The target is a PF12512 family protein from Burkholderiaceae: MPDISIEQLEAAINIWRNRKPSPEGSDQAPALCAEARALADVYGTMIFKRLVTVDTATFNEVQTAAYAAATPERYA

The starting antibody Fv, with heavy chain (HC) and light chain (LC) each numbered sequentially: VH: EVQLQESGAELMKPGASVKISCKATGYTSSFLHSEWIKQRPGHSLEWIGEIIAGLDSLYYNEKVKGKVTFTADASSNTAYMQLSSLTSEDSAVYYCARNFGGNLYWGQGTTLTVSS VL: DIELTQSPATLSVTPGDSVSLSCRASQSIRSYLHWYQQKSHESPRLLIKYANTLESGIPSRFSGSGSGTDFTLSINSVETEDFGVYFCQQSYYMPQTFGGGTKLDIK

Every structure and binding outcome here is a computer prediction, and none has been measured in the laboratory.

What does HC S29T + LC Y32W do, given that the serine hydrogen-bonds to target E10 and the tyrosine lies against target K49? The pair is predicted to be harmless but no help, so the starting design remains the template on which mutants are built. HC T29 has no lasting contact, while LC W32 covers target K49 and L51. The loss and gain may cancel, or both may matter little.

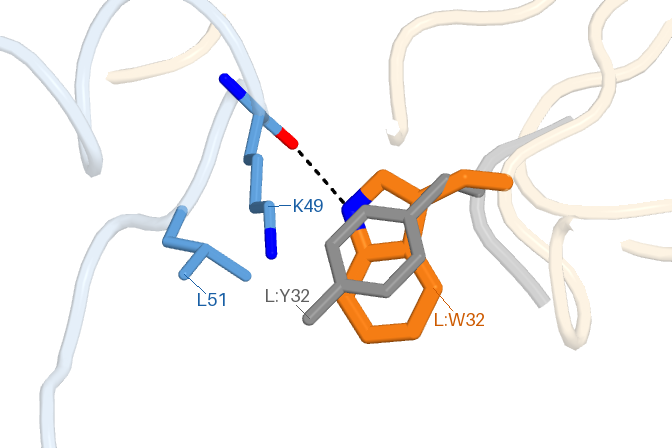
LC Y32W beside target K49 and L51, with the old side chain gray, the new one orange and target residues blue. Dashes in these pictures mark polar contacts in a single prediction; the text follows the consensus of the predictions, so the two can differ.

HC F31 rests against target E10, I13, R17 and Y43, while HC Y27 has no regular partner. How does HC Y27S+F31L fare? Predicted affinity is about the same, and the template stays. Leucine reaches the same residues as the ring, and LC Y32 picks up target L51. In this setting, a sizeable aliphatic side chain seems able to stand in for phenylalanine.

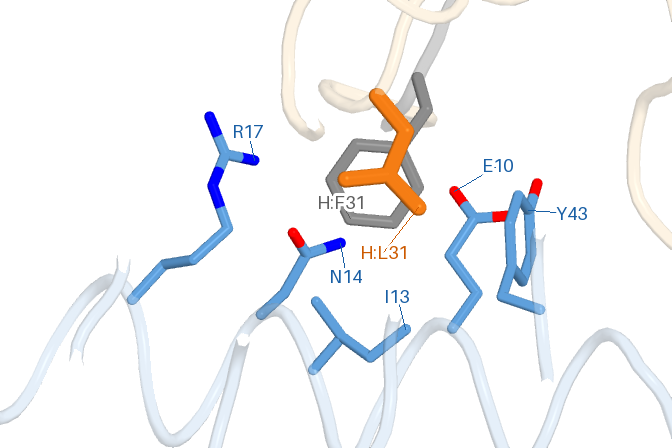
HC F31L among target E10, I13, N14, R17 and Y43.

What if HC L55F+G102L enlarges both a leucine lying on target A40 and Y43 and a glycine grazing target V52? This mutant is predicted to be harmful and is dropped. It cannot be placed on the target with confidence, so there are no contacts to interpret. Crowding is plausible at either position.

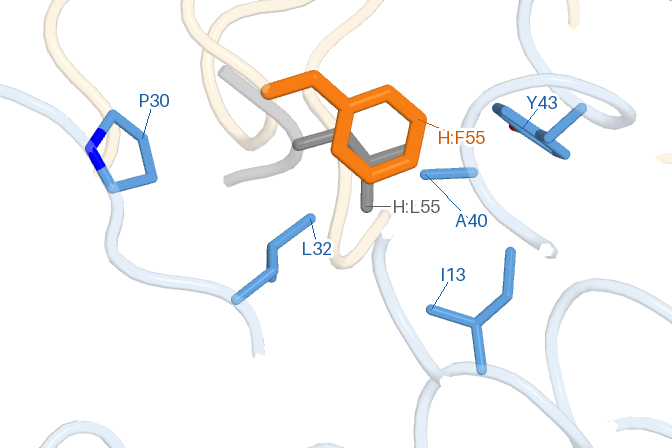
HC L55F with target I13, P30, L32, A40 and Y43.

HC N99, in the third heavy-chain loop, touches target I47. What comes of HC N99W? Predicted affinity is higher, and this mutant becomes the template. The tryptophan keeps target I47, spreads over R50, L51 and V52, and hydrogen-bonds to the backbone of L51. Indole offers a broad nonpolar face together with a hydrogen-bond donor, which probably suits a target loop presenting both hydrophobic side chains and accessible backbone.

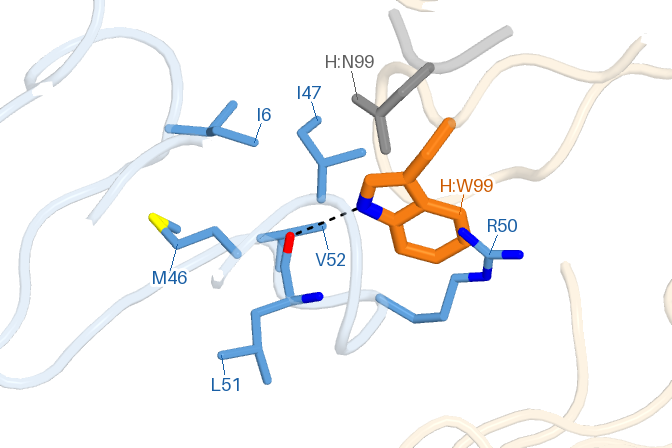
HC N99W with target I6, M46, I47, R50, L51 and V52.

How does LC Y32Q turn out, with a flexible amide replacing the ring against target K49? It is predicted to be harmless, without a gain to carry forward. The glutamine hydrogen-bonds to the backbone of target K49, while HC W47 loses touch with target F48. A polar contact apparently serves about as well here as aromatic packing.

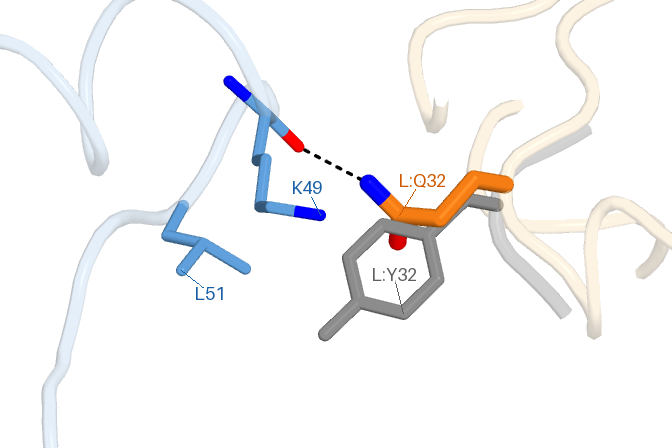
LC Y32Q near target K49 and L51.

HC Y27 still lacks a regular partner, and HC S29 now only brushes target E10. Does HC Y27S+S29P make a difference? Predicted affinity hardly moves, and the template is retained. HC S27 stays unengaged, and the proline skims target E10 as the serine did. Side chains this peripheral probably contribute little.

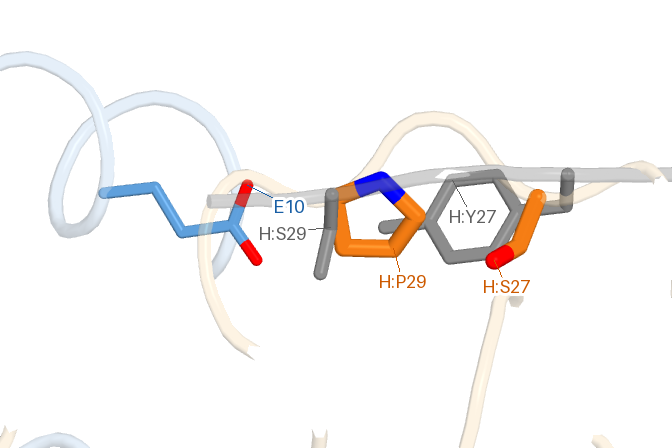
HC Y27S+S29P with target E10.

HC L55 lies on target A40 and Y43, with its backbone hydrogen-bonded to R37. LC S91 touches target K49 and bonds to its backbone. What follows from trimming both, in HC L55G + LC S91A? Predicted affinity is far lower, and the mutant is discarded.

The glycine holds no lasting contact, the alanine meets target F48, and the binder shifts. HC F31 stops packing against target E10, I13 and R17, though its backbone gains a bond to R17, and HC L32 moves onto target E10 and Y43. Losing the leucine's bulk or the serine's hydroxyl could unseat the binder, but their effects cannot be separated.

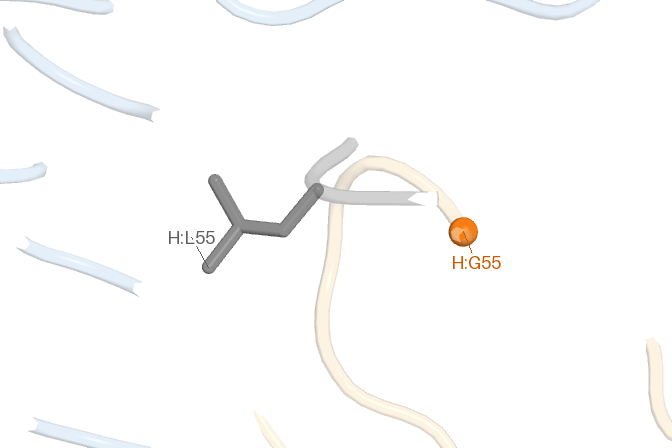
HC L55G, with the old binder laid onto the new pose and no target residue near enough to draw.

What about LC S31N+Y32N, where the serine has no stable contact and the tyrosine leans on target K49? The substitutions are predicted to be harmless, and neither is adopted. LC N31 stays free and LC N32 only grazes target K49. LC S91 lets go of that lysine and HC W47 of target F48, but LC Y50 gains a bond to the K49 backbone. Neighbouring LC residues may compensate for one another.

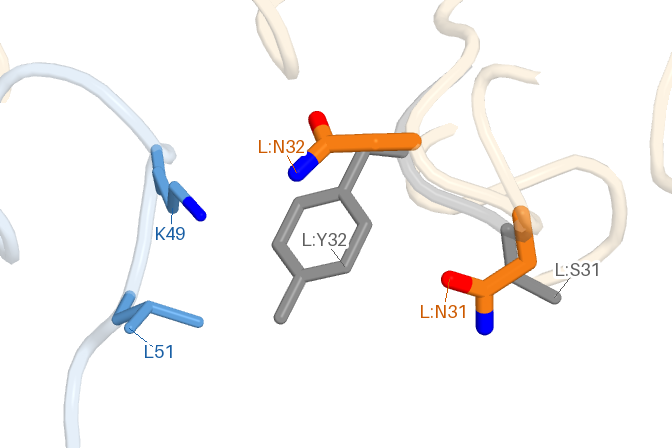
LC S31N+Y32N beside target K49 and L51.

HC L55W+W99I enlarges the residue at target R37, A40 and Y43 and shrinks the one spanning target I47, R50, L51 and V52. Where does that leave the design? It is predicted to be very harmful, so the template stands.

HC W55 merely skims target A29 and P30. HC I99 keeps target I47 and R50 but gives up L51, V52 and the backbone bond. HC F31 also leaves target E10 and I13, and HC S30 loses its bond to target N14, as HC L32 moves in. Both substituted sites appear to fit less well, so neither substitution takes sole blame.

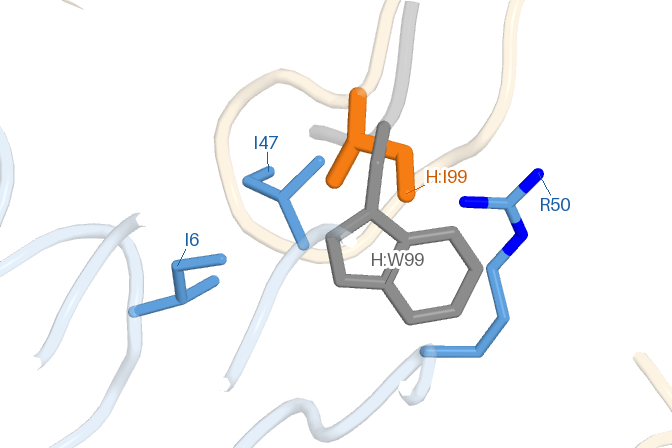
HC W99I with target I6, I47 and R50, the old binder laid onto the new pose.

HC D56 just reaches target R37, and HC L104 sits against target R50. What is the effect of HC D56Q+L104F? There is little change in predicted affinity and none in the template. The glutamine touches target A29 and bonds to the backbones of A29 and P30, while the phenylalanine keeps R50. LC S91 loses its bond to target K49. New hydrogen bonds may yield little when they simply replace bonds to water.

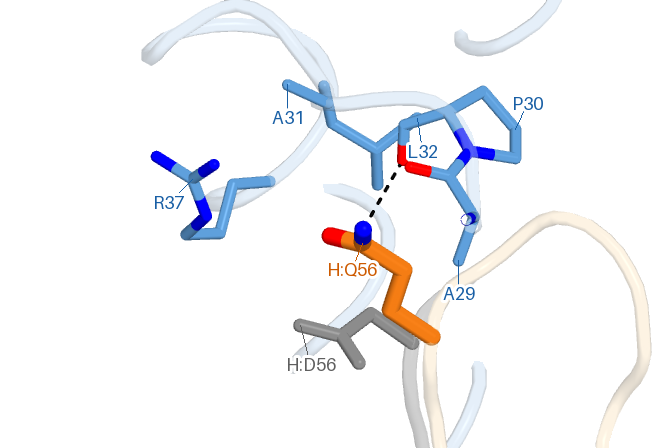
HC D56Q with target A29, P30, A31, L32 and R37.

HC I52 covers target Y43 and I47, close to where HC L55 meets target R37, A40 and Y43. How does HC I52E+L55Y compare? Its predicted affinity is far lower, and it is set aside.

The tyrosine keeps the leucine's contacts and adds target L32 and a bond to the G44 backbone, and the LC Y92 backbone bonds to target K49. The glutamate, however, retains only target Y43. Placing a charge against this nonpolar surface may cost more than the additions repay, although the tyrosine's bulk could also be responsible.

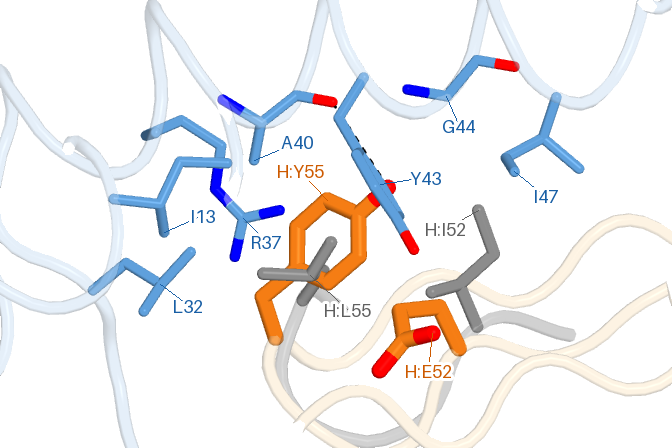
HC I52E+L55Y among target I13, L32, R37, A40, Y43, G44 and I47.

What happens with HC G54R+L55I, which replaces a glycine grazing target L32 and reshapes that same leucine at target R37, A40 and Y43? The pair is predicted to be helpful, and both substitutions enter the template.

The arginine hydrogen-bonds to target N14 and lies against R17 despite their like charges. The isoleucine covers target L32 and A40, giving up Y43 and the R37 bond. Also lost are the bonds from HC S30 to target N14 and LC S91 to target K49, and the contact of HC F31 with target R17. The arginine's reach may outweigh these losses, or isoleucine may fit better; neither is tested alone.

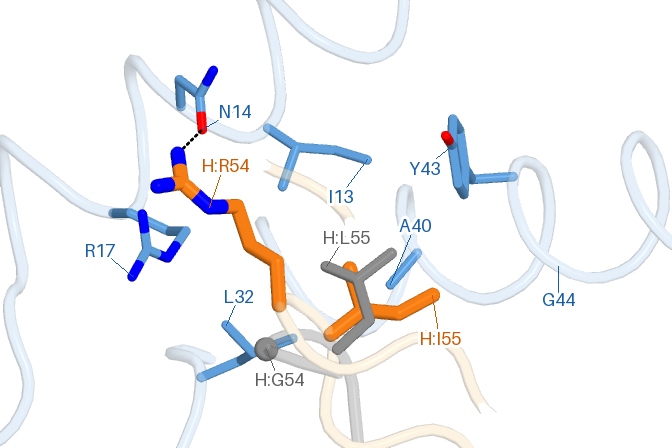
HC G54R+L55I with target I13, N14, R17, L32, A40, Y43 and G44.

LC Y50 touches target R50 and bonds to its backbone, while LC Y93 brushes target F48. What does LC Y50H+Y93D bring? Higher predicted affinity makes this mutant the template. The histidine keeps the tyrosine's contacts and adds a bond to the backbone of target K49, and the LC Y92 backbone also bonds to that lysine. The aspartate only skims target F48. Better hydrogen bonding along this loop could explain the gain, as could added negative charge in the region of target K49 and R50.

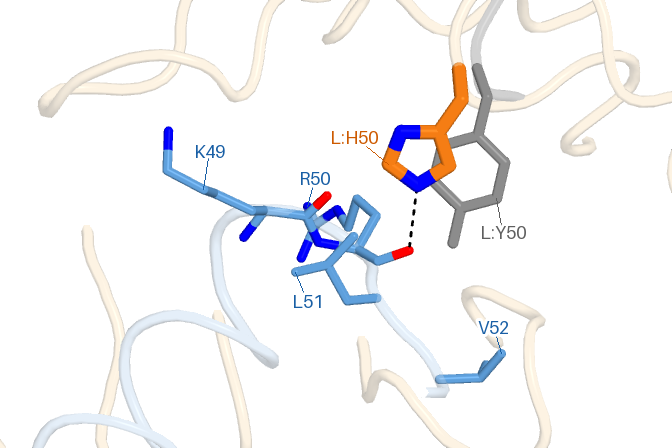
LC Y50H beside target K49, R50, L51 and V52.

HC F31 now lies across target E10, I13, N14 and Y43. How does HC F31V perform? The substitution is predicted to be harmful and is not kept. Valine reaches only target E10, and although HC S30 gains a bond to E10, HC R54 loses its bond to target N14. Since leucine is tolerated in an earlier template, the likely problem is valine's short reach.

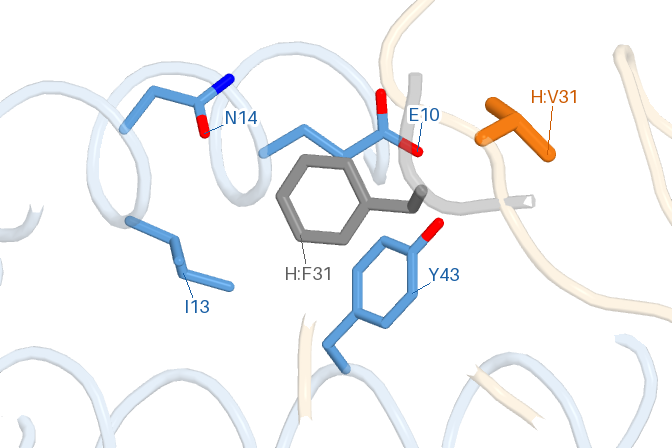
HC F31V with target E10, I13, N14 and Y43.

And HC G102D, at the glycine that lightly touches target V52? Predicted affinity is lower, so glycine stays. The aspartate presses against target V52, and HC F31, W47 and I55 gain target R17, F48 and Y43, respectively. Yet HC W99 stops packing against target L51, and HC R54 loses its bond to target N14. A carboxylate beside valine probably sheds water without compensation and may disturb the tryptophan.

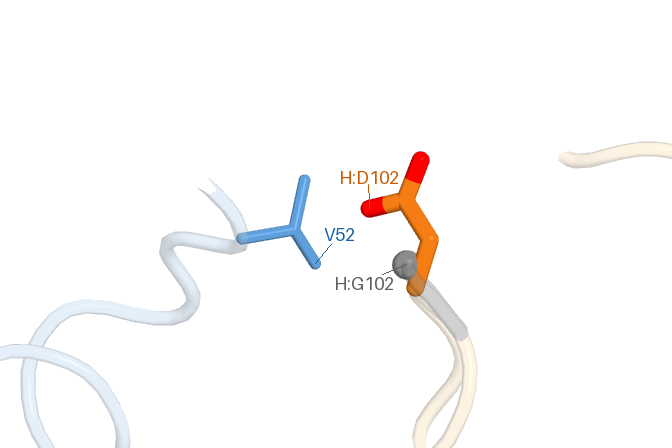
HC G102D next to target V52.

HC I52M + LC Y32F alters the isoleucine on target Y43 and I47 and the tyrosine on target K49. What do these conservative substitutions do? Together they are predicted to be harmful, leaving the template as it is. Both keep their partners, and methionine adds target G44. HC S30 gains a bond to target N14 and HC I55 meets target Y43, but HC R54 leaves target N14 and R17, and HC S29 loses its bond to target E10. Given the tolerance of LC position 32, methionine is the likelier cause, though this is unproven.

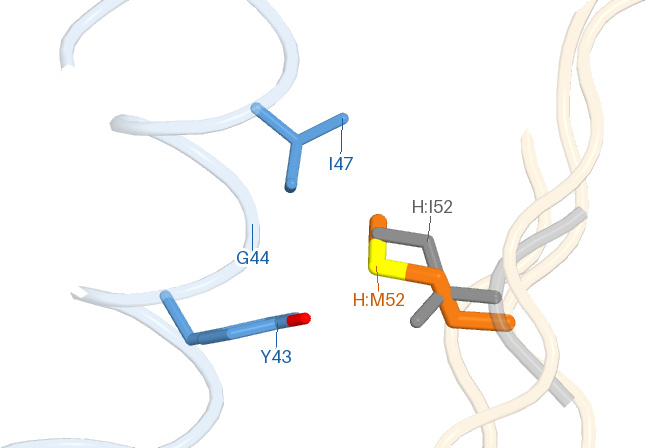
HC I52M with target Y43, G44 and I47.

What if HC F31S puts a hydroxyl where the ring meets target E10, I13, N14 and Y43? The mutant has lower predicted affinity, and phenylalanine remains. Serine touches and hydrogen-bonds to target Y43 but abandons the rest, and the bond from HC R54 to target N14 again disappears. A polar link seems a poor exchange for broad coverage.

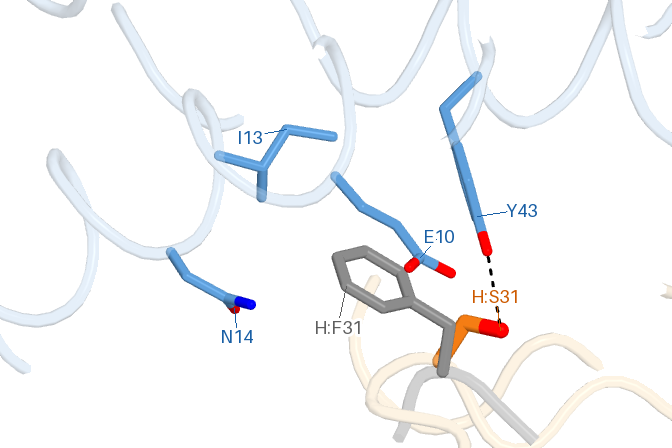
HC F31S among target E10, I13, N14 and Y43.

LC Y92 hydrogen-bonds through its backbone to target K49. Does LC Y92R change anything? It is predicted to be harmless, with no advantage over the template. Arginine makes the same backbone bond, which suggests that the side chain matters little here.

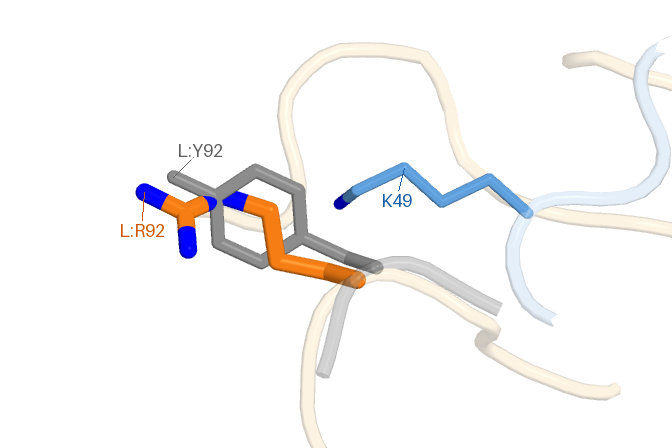
LC Y92R beside target K49.

The best design carries HC G54R+L55I+N99W and LC Y50H+Y93D, with a confidently modelled interface and far higher predicted affinity than the start: VH: EVQLQESGAELMKPGASVKISCKATGYTSSFLHSEWIKQRPGHSLEWIGEIIARIDSLYYNEKVKGKVTFTADASSNTAYMQLSSLTSEDSAVYYCARWFGGNLYWGQGTTLTVSS VL: DIELTQSPATLSVTPGDSVSLSCRASQSIRSYLHWYQQKSHESPRLLIKHANTLESGIPSRFSGSGSGTDFTLSINSVETEDFGVYFCQQSYDMPQTFGGGTKLDIK

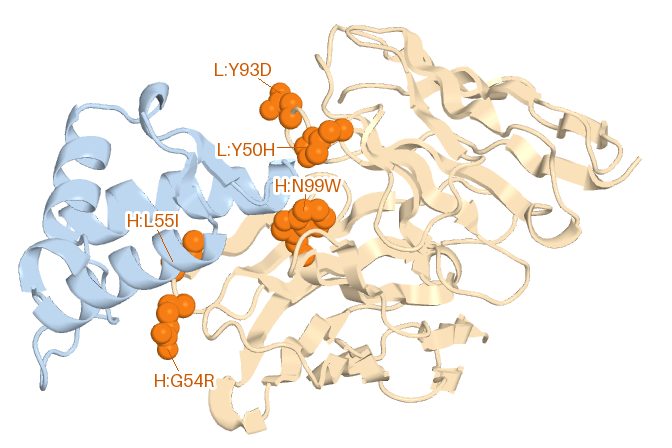
The whole final complex, with the target pale blue, the binder pale orange and side chains that differ from the start as orange spheres.

So what does this target want from a binder? The clearest predicted preference is for tryptophan at HC 99, spanning target I47, R50, L51 and V52 and bonding to the backbone. Around it, HC H33 touches target I47, HC E35 forms a salt bridge with target R50, and LC Q96 bonds to target R50 and the F48 backbone, though these positions go untested. The predictions also favor LC H50, bonded to the backbone of target K49 and R50, in combination with LC D93.

On the target's helices, they favor a large hydrophobic side chain at HC 31, isoleucine at HC 52, and the pairing of HC R54, reaching target N14, with a branched aliphatic residue at HC 55. They disfavor small residues at HC 31 and aspartate at HC 102. Glutamate or methionine at HC 52 and glycine or aromatics at HC 55 also look risky, though they appear only in double mutants. HC 27 and 29 and LC 32 and 92 appear permissive. Throughout, predicted affinity seems to depend more on matching size and polarity to each patch than on adding contacts.